# Fitting a nanobody to a bacterial cation transport regulator

How do you grip a surface that is part grease and part charge? On this bacterial cation transport regulator, the site consists largely of helices studded with alanine, valine and isoleucine, with acidic and basic residues close by. A binder has to cover those small nonpolar side chains while accommodating their polar neighbours.

The target: MPYKTIKDLPEGVQHVLPHHAQEIYRAAYNNAHSQYFKKDTRRDPEDSLEEICHRVAWGAVKVVYRKNAQGKWVEK

The starting nanobody: QVQLQESGGGLVQAGDSLRLSCAASGRTSGIYLMGWFRQAPGKEREFVAASLSETFYGDSVKGRFTISRNNAKNTVYLQMNSLKPEDTAVYYCVALALVYDPDSGGFEPYVYWGQGTQVTVSS

The predicted pose of the binder on its target:
């Protein structure tokens, strides 16, 4: 299910990430959702698709941001 | 798996423009992000720009640099306008790919980096 705005992101993501990182998360999630929506029917598409999309979204965030010693996400 | 080759770096004067290219080869079908980082001497690697379904820019280059992508060629470009001496750095291409890994039984994210291309902006 694509996230139309950052307000639609999971609350854990909204609480942890700065707004710019949330926009990256949303864009990466929605892209993966669109790309993999019609994947192989031999797997449960809802469970597998959501897991893939979250991993893609976090991967994109982690390329641009890192968690510092205070536990806050900052741009690299 | 994925190889990235940057090109287009060089020596220019302040105010000039340059266009960097990064071509991806190998197993490129799973790439979902391409982008650019840079590293000036004595500094940590800094985010410059990323291309997904949208484009994202670091604050120091917003308005001056533009990232674009040719999916048919698996190539990303960085158009750098109004260059300043502070933009002097090695510019690195980055790609994120989601690749099916039979050992894990699922898709795994991989990060790939290029070798870098030097951009020097003289005053």
């Amino acid at each position: 299910m694509p996230y139309k705005t950052i307000k639609d992101l999971p609350e854990g993501v909204q609480h942890v990430l700065p707004h710019h990182a949330q926009e990256i998360y949303r864009a990466a999630y929605n892209n993966a959702h669109s790309q993999y929506f019609k994947k192989d029917t031999r797997r449960d598409p809802e469970d597998s698709l959501e897991e893939i999309c979250h991993r893609v979204a976090w991967g994109a965030v982690k390329v641009v941001y890192r968690k510092n010693a205070q536990g806050k996400w900052v741009e690299k | 798996q994925v190889q990235l080759q940057e090109s287009g770096g060089g020596l220019v004067q302040a105010g000039d423009s340059l266009r960097l290219s990064c071509a991806a080869s190998g197993r490129t079908s799973g790439i979902y992000l391409m982008g650019w980082f840079r590293q000036a001497p004595g500094k940590e690697r800094e985010f410059v720009a990323a291309s997904l379904s949208e484009t994202f820019y670091g604050d120091s280059v917003k308005g001056r640099f533009t990232i674009s992508r040719n999916n048919a060629k698996n190539t990303v470009y960085l158009q750098m306008n109004s260059l300043k001496p502070e933009d002097t750095a090695v510019y690195y291409c980055v790609a994120l790919a989601l690749v099916y890994d039979p050992d894990s039984g699922g898709f795994e994210p991989y990060v790939y980096w290029g070798q870098g291309t030097q951009v020097t902006v003289s005053s």

Numbering runs sequentially along each chain, without an antibody numbering scheme. Every structure and binding outcome here is a computer prediction, and none is a measurement. Each mutant is built on, and compared with, the best design so far: the current lead.

## 1. Threonine in place of Ser53, leucine in place of Phe107

The binder's Ser53, in CDR2, grazes target Ala27, while Phe107, in CDR3, rests against target Lys39. Where is this mutant predicted to land relative to the starting design?

Result: Above it, so both mutations carry forward. Thr53 packs against target Asn31. Leu107 meets target Tyr36 and hydrogen-bonds through its backbone to target Asp47 and Arg55. A smaller side chain may let CDR3 settle differently, though either mutation could be responsible.

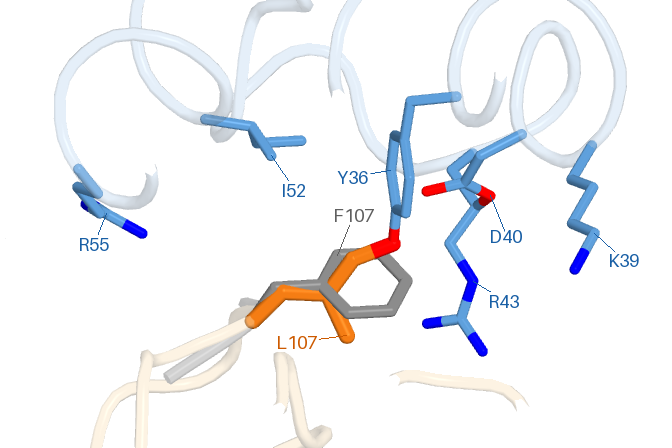
Leucine in place of Phe107 near target Tyr36, Lys39 and Arg55, with the old side chain gray, the new one orange and target residues blue. The close-ups each come from a single predicted structure, whose polar contacts are dashed; the text goes by what most predictions agree on, which may be fewer bonds.

## 2. Phenylalanine in place of Leu107, lysine in place of Pro109

Leu107 holds the contacts just described, and its CDR3 neighbour Pro109 leans on target Arg55. What is the predicted binding outcome?

Result: A large reduction. No reliable pose emerges. Lysine may be repelled by target Arg55, but reverting position 107 could also contribute.

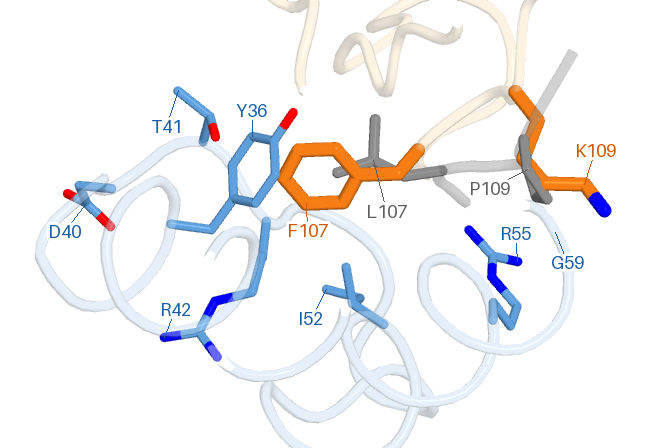
Phenylalanine at 107 and lysine at 109, with target Tyr36, Ile52 and Arg55.

## 3. Glycine in place of Phe56, asparagine in place of Gly105

Phe56, in CDR2, covers target His20, Glu23, Ile24 and Ala27. Gly105, in CDR3, has no lasting contact. Is this pair harmful or helpful to the modelled complex?

Result: Very harmful. The binder cannot be placed with confidence. Removing the ring plausibly uncovers a nonpolar patch, although asparagine might also disturb CDR3.

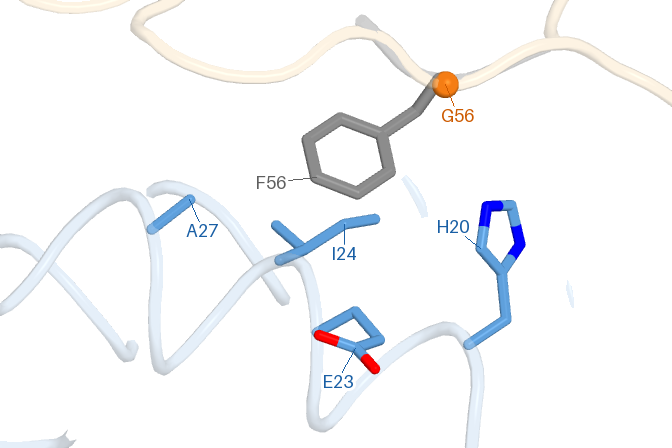
Glycine in place of Phe56, overlaid on the current lead's pose beside target His20, Glu23, Ile24 and Ala27.

## 4. Arginine in place of both Phe56 and Leu107

These binder residues pack around target Ile24 and Tyr36, respectively. Is the predicted change a gain, a loss or neutral?

Result: A large loss. The pose is again uncertain. Both mutations put charge where hydrophobic side chains sit, which probably carries a cost for shedding water.

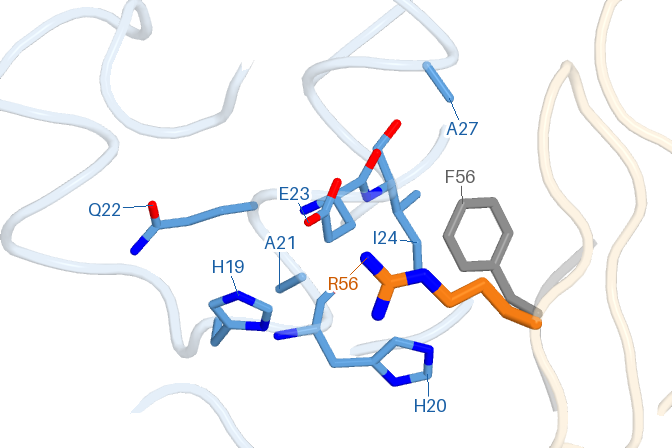
Arginine in place of Phe56, overlaid on the current lead's pose near target His20, Glu23 and Ile24.

## 5. Asparagine in place of Gly58, glycine in place of Pro109

Gly58, in CDR2, only brushes target Glu75, and Pro109 contacts target Arg55. Would this swap be a predicted upgrade?

Result: No, a steep downgrade. With no dependable pose, the cause is unclear. Glycine at 109 may sacrifice both packing and loop stiffness.

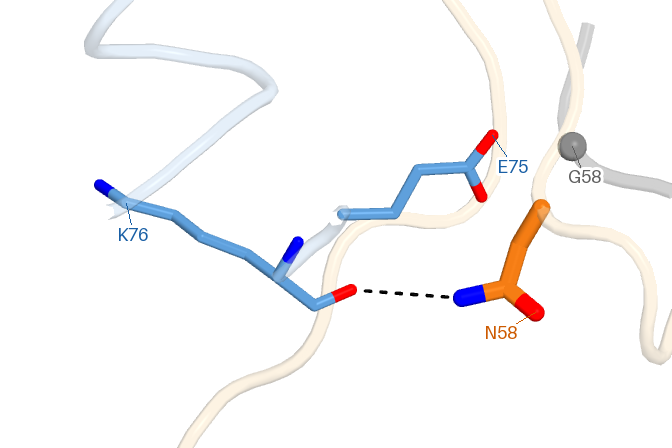
Asparagine in place of Gly58, with target Glu75 and Lys76.

## 6. Leucine in place of Pro109

Here the proline against target Arg55 changes alone. Does the mutant gain or lose predicted affinity?

Result: It gains, and becomes the current lead. Leu109 keeps the contact with target Arg55 and also reaches target Val56, suggesting that a longer hydrophobic side chain fits this helix better. Nearby, binder Tyr32 trades a hydrogen bond to the backbone of target Val56 for packing on target Asn31 and Ala32.

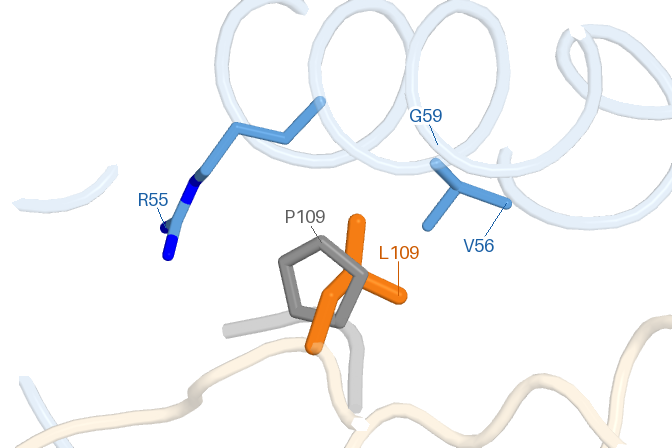
Leucine in place of Pro109, with target Arg55, Val56 and Gly59.

## 7. Serine in place of Tyr32, methionine in place of Phe56

Tyr32, in CDR1, spans target Asn31, Ala32, Gln35, Tyr36 and Val56. Phe56 still covers the patch around target Ile24. Where does the prediction put this mutant relative to the current lead?

Result: Far below it. Ser32 just skims target Asn31 and Val56, while Met56 keeps target His20 and Ile24 but loses Glu23 and Ala27. Serine may be too short, methionine too narrow, or both.

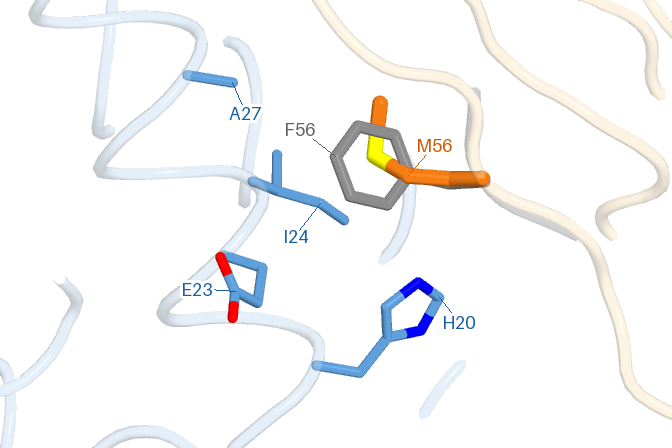
Methionine in place of Phe56, with target His20, Glu23, Ile24 and Ala27.

## 8. Methionine in place of Leu52, glutamate in place of Leu109

Leu52, in CDR2, sits on target Ala28, and Leu109 on target Arg55 and Val56. What happens to predicted binding?

Result: A large reduction. Met52 shifts to target Ala27. Glu109 touches target Val56 but forms no salt bridge with Arg55. An unpaired charge against valine is a likely liability, though methionine may share the blame.

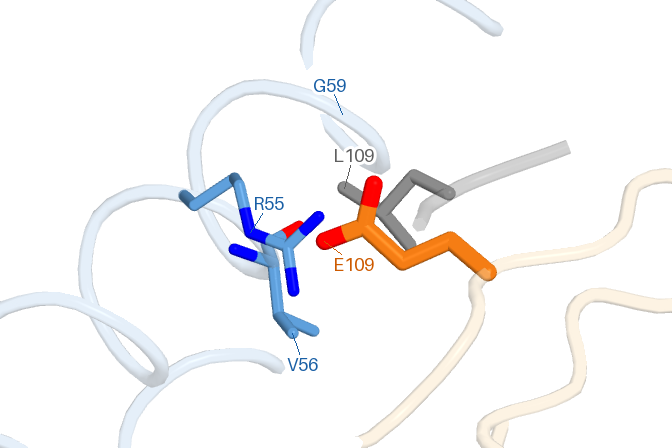
Glutamate in place of Leu109, with target Arg55, Val56 and Gly59.

## 9. Glutamine in place of Leu96, serine in place of Leu109

In CDR3, Leu96 lies over target Gly59, Ala60 and Val63, just along the helix from Leu109. Do these mutations harm or help the modelled complex?

Result: They harm it badly. No convincing pose is found. This stretch of helix offers polar side chains few partners, so lost hydrophobic packing is a reasonable explanation.

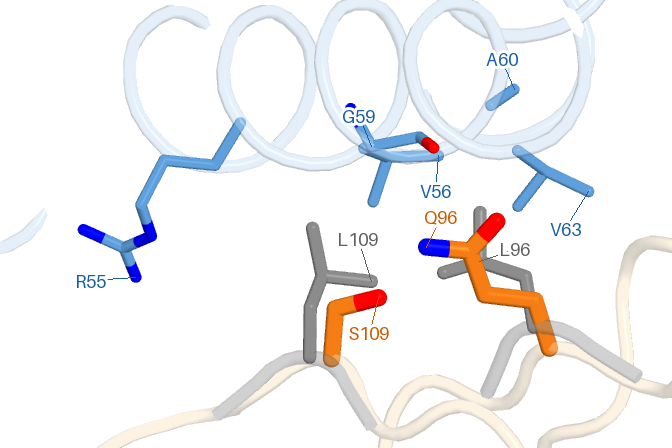
Glutamine at 96 and serine at 109, with target Arg55, Val56, Gly59, Ala60 and Val63.

## 10. Glutamine in place of Tyr32, methionine in place of Leu33

Tyr32 bridges the target surfaces around Gln35 and Val56, while Leu33, also in CDR1, contacts target Ala60 and Val63. Does the prediction show a gain, a loss or neither?

Result: A gain, and both mutations join the current lead. Gln32 hydrogen-bonds to target Gln35 while still packing on Val56, and Met33 keeps leucine's partners. The backbone of binder Ser29 also bonds to target Gln35. Glutamine may offer the reach that serine lacks, but its effect cannot be separated from methionine's.

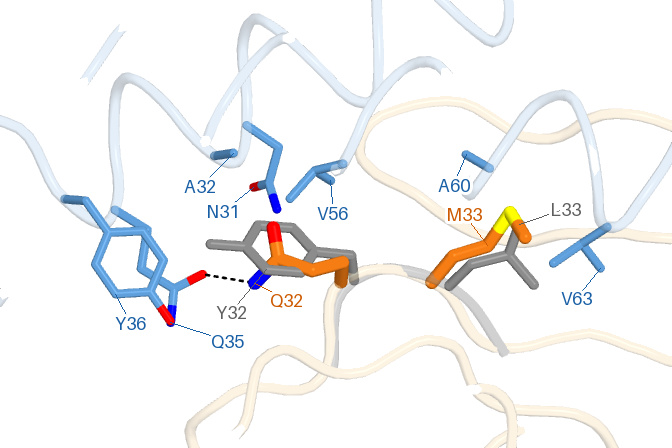
Glutamine at 32 and methionine at 33, with target Gln35, Val56, Ala60 and Val63.

## 11. Alanine in place of Gly58, arginine in place of Gly106

Gly58 brushes target Glu75, and Gly106, in CDR3, brushes target Asp47. Is this an upgrade for predicted binding?

Result: No, more of a wash, so the current lead stands. Ala58 remains peripheral. Arg106 forms a salt bridge with target Asp47 but also approaches target Arg55, so attraction and repulsion may cancel.

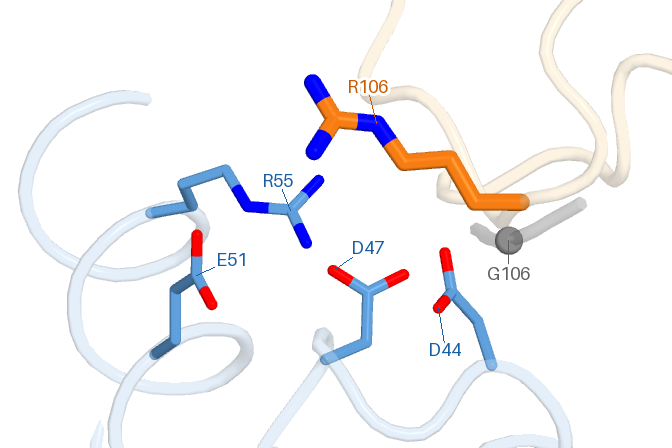
Arginine in place of Gly106, with target Asp47 and Arg55.

## 12. Leucine in place of Val99, arginine in place of Tyr100

In CDR3, Val99 makes no persistent contact, while Tyr100 rests on target Arg43. Does predicted affinity rise or fall?

Result: Neither; it is roughly conserved. Neither new side chain holds onto the target, suggesting that the tyrosine's contact is dispensable.

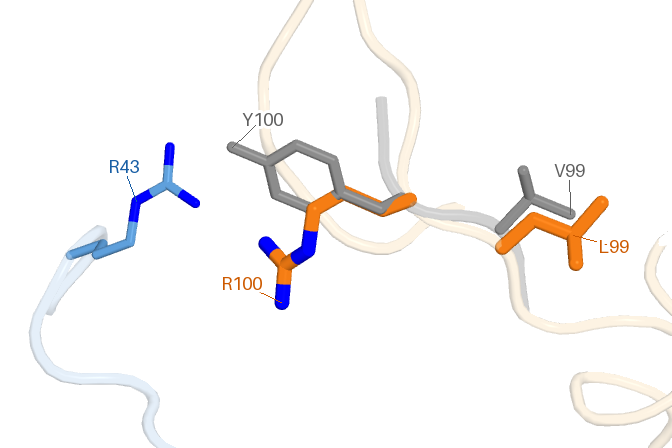
Leucine at 99 and arginine at 100, with target Arg43.

## 13. Arginine in place of Tyr100

This time the tyrosine against target Arg43 changes by itself. Where is the mutant predicted to land?

Result: On par with the current lead. Arg100 finds no stable partner, supporting the idea that this loop contact contributes little.

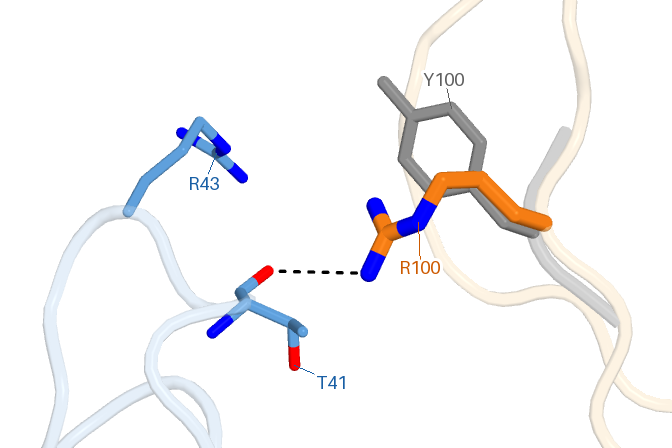
Arginine in place of Tyr100, with target Thr41 and Arg43.

## 14. Alanine in place of Gly58, arginine in place of Tyr100

The original residues lie at opposite edges of the site, by target Glu75 and Arg43. What is the computed effect on binding?

Result: No meaningful shift. Ala58 still only grazes the target. Arg100 now hydrogen-bonds to the backbone of target Arg42 and packs against the like-charged Arg43, perhaps offsetting any benefit.

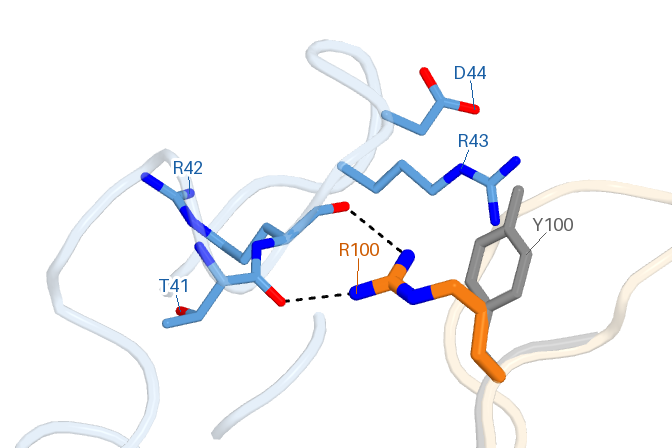
Arginine in place of Tyr100, with target Arg42, Arg43 and Asp44.

## 15. Arginine in place of Gly106, phenylalanine in place of Tyr110

Gly106 lightly touches target Asp47, while Tyr110, in CDR3, has no regular partner. Is the pair predicted to harm or help?

Result: Neither; it is roughly neutral. Phe110 stays out of contact. Arg106 sits near target Arg55 without its salt bridge, and the contacts do not explain why this costs so little.

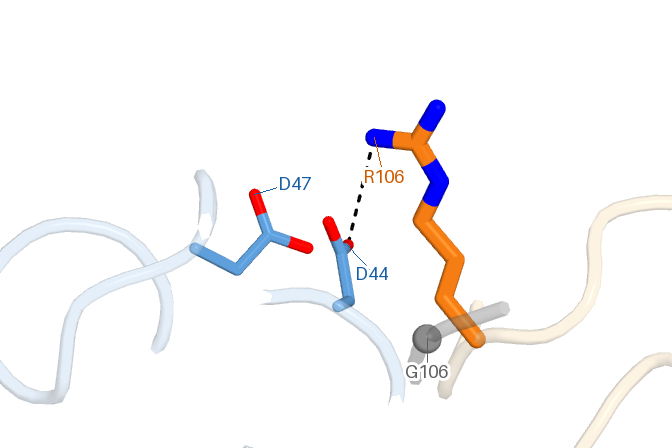
Arginine in place of Gly106, with target Asp44 and Asp47.

## 16. Arginine in place of both Tyr100 and Gly106

These binder positions face the target loop carrying Arg43 and Asp47. Should the prediction read gain, loss or neutral?

Result: Neutral. Arg100 skims target Asp44, and Arg106 pairs with target Asp47 while staying close to Arg55. Binder Glu44 also forms a salt bridge with target Arg66. Such pairs may be worth little if water competes for them.

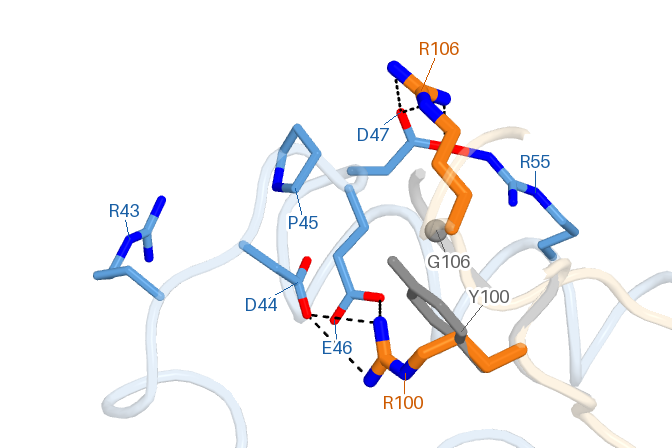
Arginines at 100 and 106, with target Arg43, Asp44, Asp47 and Arg55.

## 17. Alanine in place of Gly58

The glycine at the fringe of target Glu75 changes alone. Would that upgrade predicted binding?

Result: No, it is a wash. Alanine makes the same faint contact. Binder Asp59 no longer sits close to the like-charged target Glu75, but this brings no evident benefit.

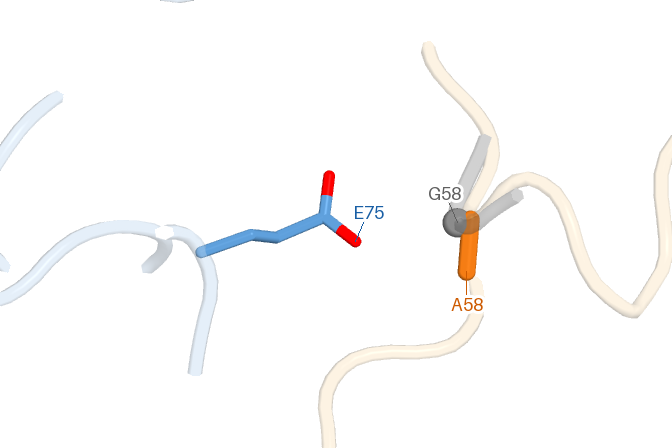
Alanine in place of Gly58, with target Glu75.

## What this target wants

The best design is mutant 10, which carries Gln32, Met33, Thr53, Leu107 and Leu109. Its interface is modelled with confidence, and its predicted binding is far better than that of the start.

Its sequence: QVQLQESGGGLVQAGDSLRLSCAASGRTSGIQMMGWFRQAPGKEREFVAASLTETFYGDSVKGRFTISRNNAKNTVYLQMNSLKPEDTAVYYCVALALVYDPDSGGLELYVYWGQGTQVTVSS

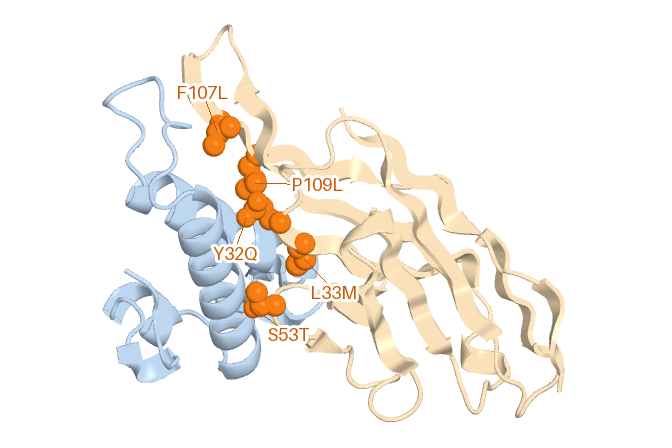
The final complex, with the target pale blue, the binder pale orange and the side chains that differ from the start as orange spheres.

The predictions favor hydrophobic cover for the target helix running from Val56 to Val64. Binder Met33, Leu96, Leu98 and Leu109 supply it, helped by framework Phe37 and Phe47, with Leu109 the one gain traced to a single mutation. In CDR2, the favored design keeps Phe56 over target Ile24 and Leu52 over target Ala27 and Ala28. In CDR3, it sets Leu107 against target Tyr36.

Polar groups appear to fit where they have a partner: binder Gln32 with target Gln35, Glu54 with target Arg26, and Thr53 against target Asn31. Backbone hydrogen bonds link binder Phe47 to target Lys76 and Leu107 to target Arg55.

The predictions argue against giving up the ring at binder position 56, shrinking 32 to serine, or putting polar or charged side chains at 96, 107 and 109, although all these warnings come from double mutants. At the rim, alanine at 58 and arginine at 100 or 106 are tolerated but bring no predicted gain.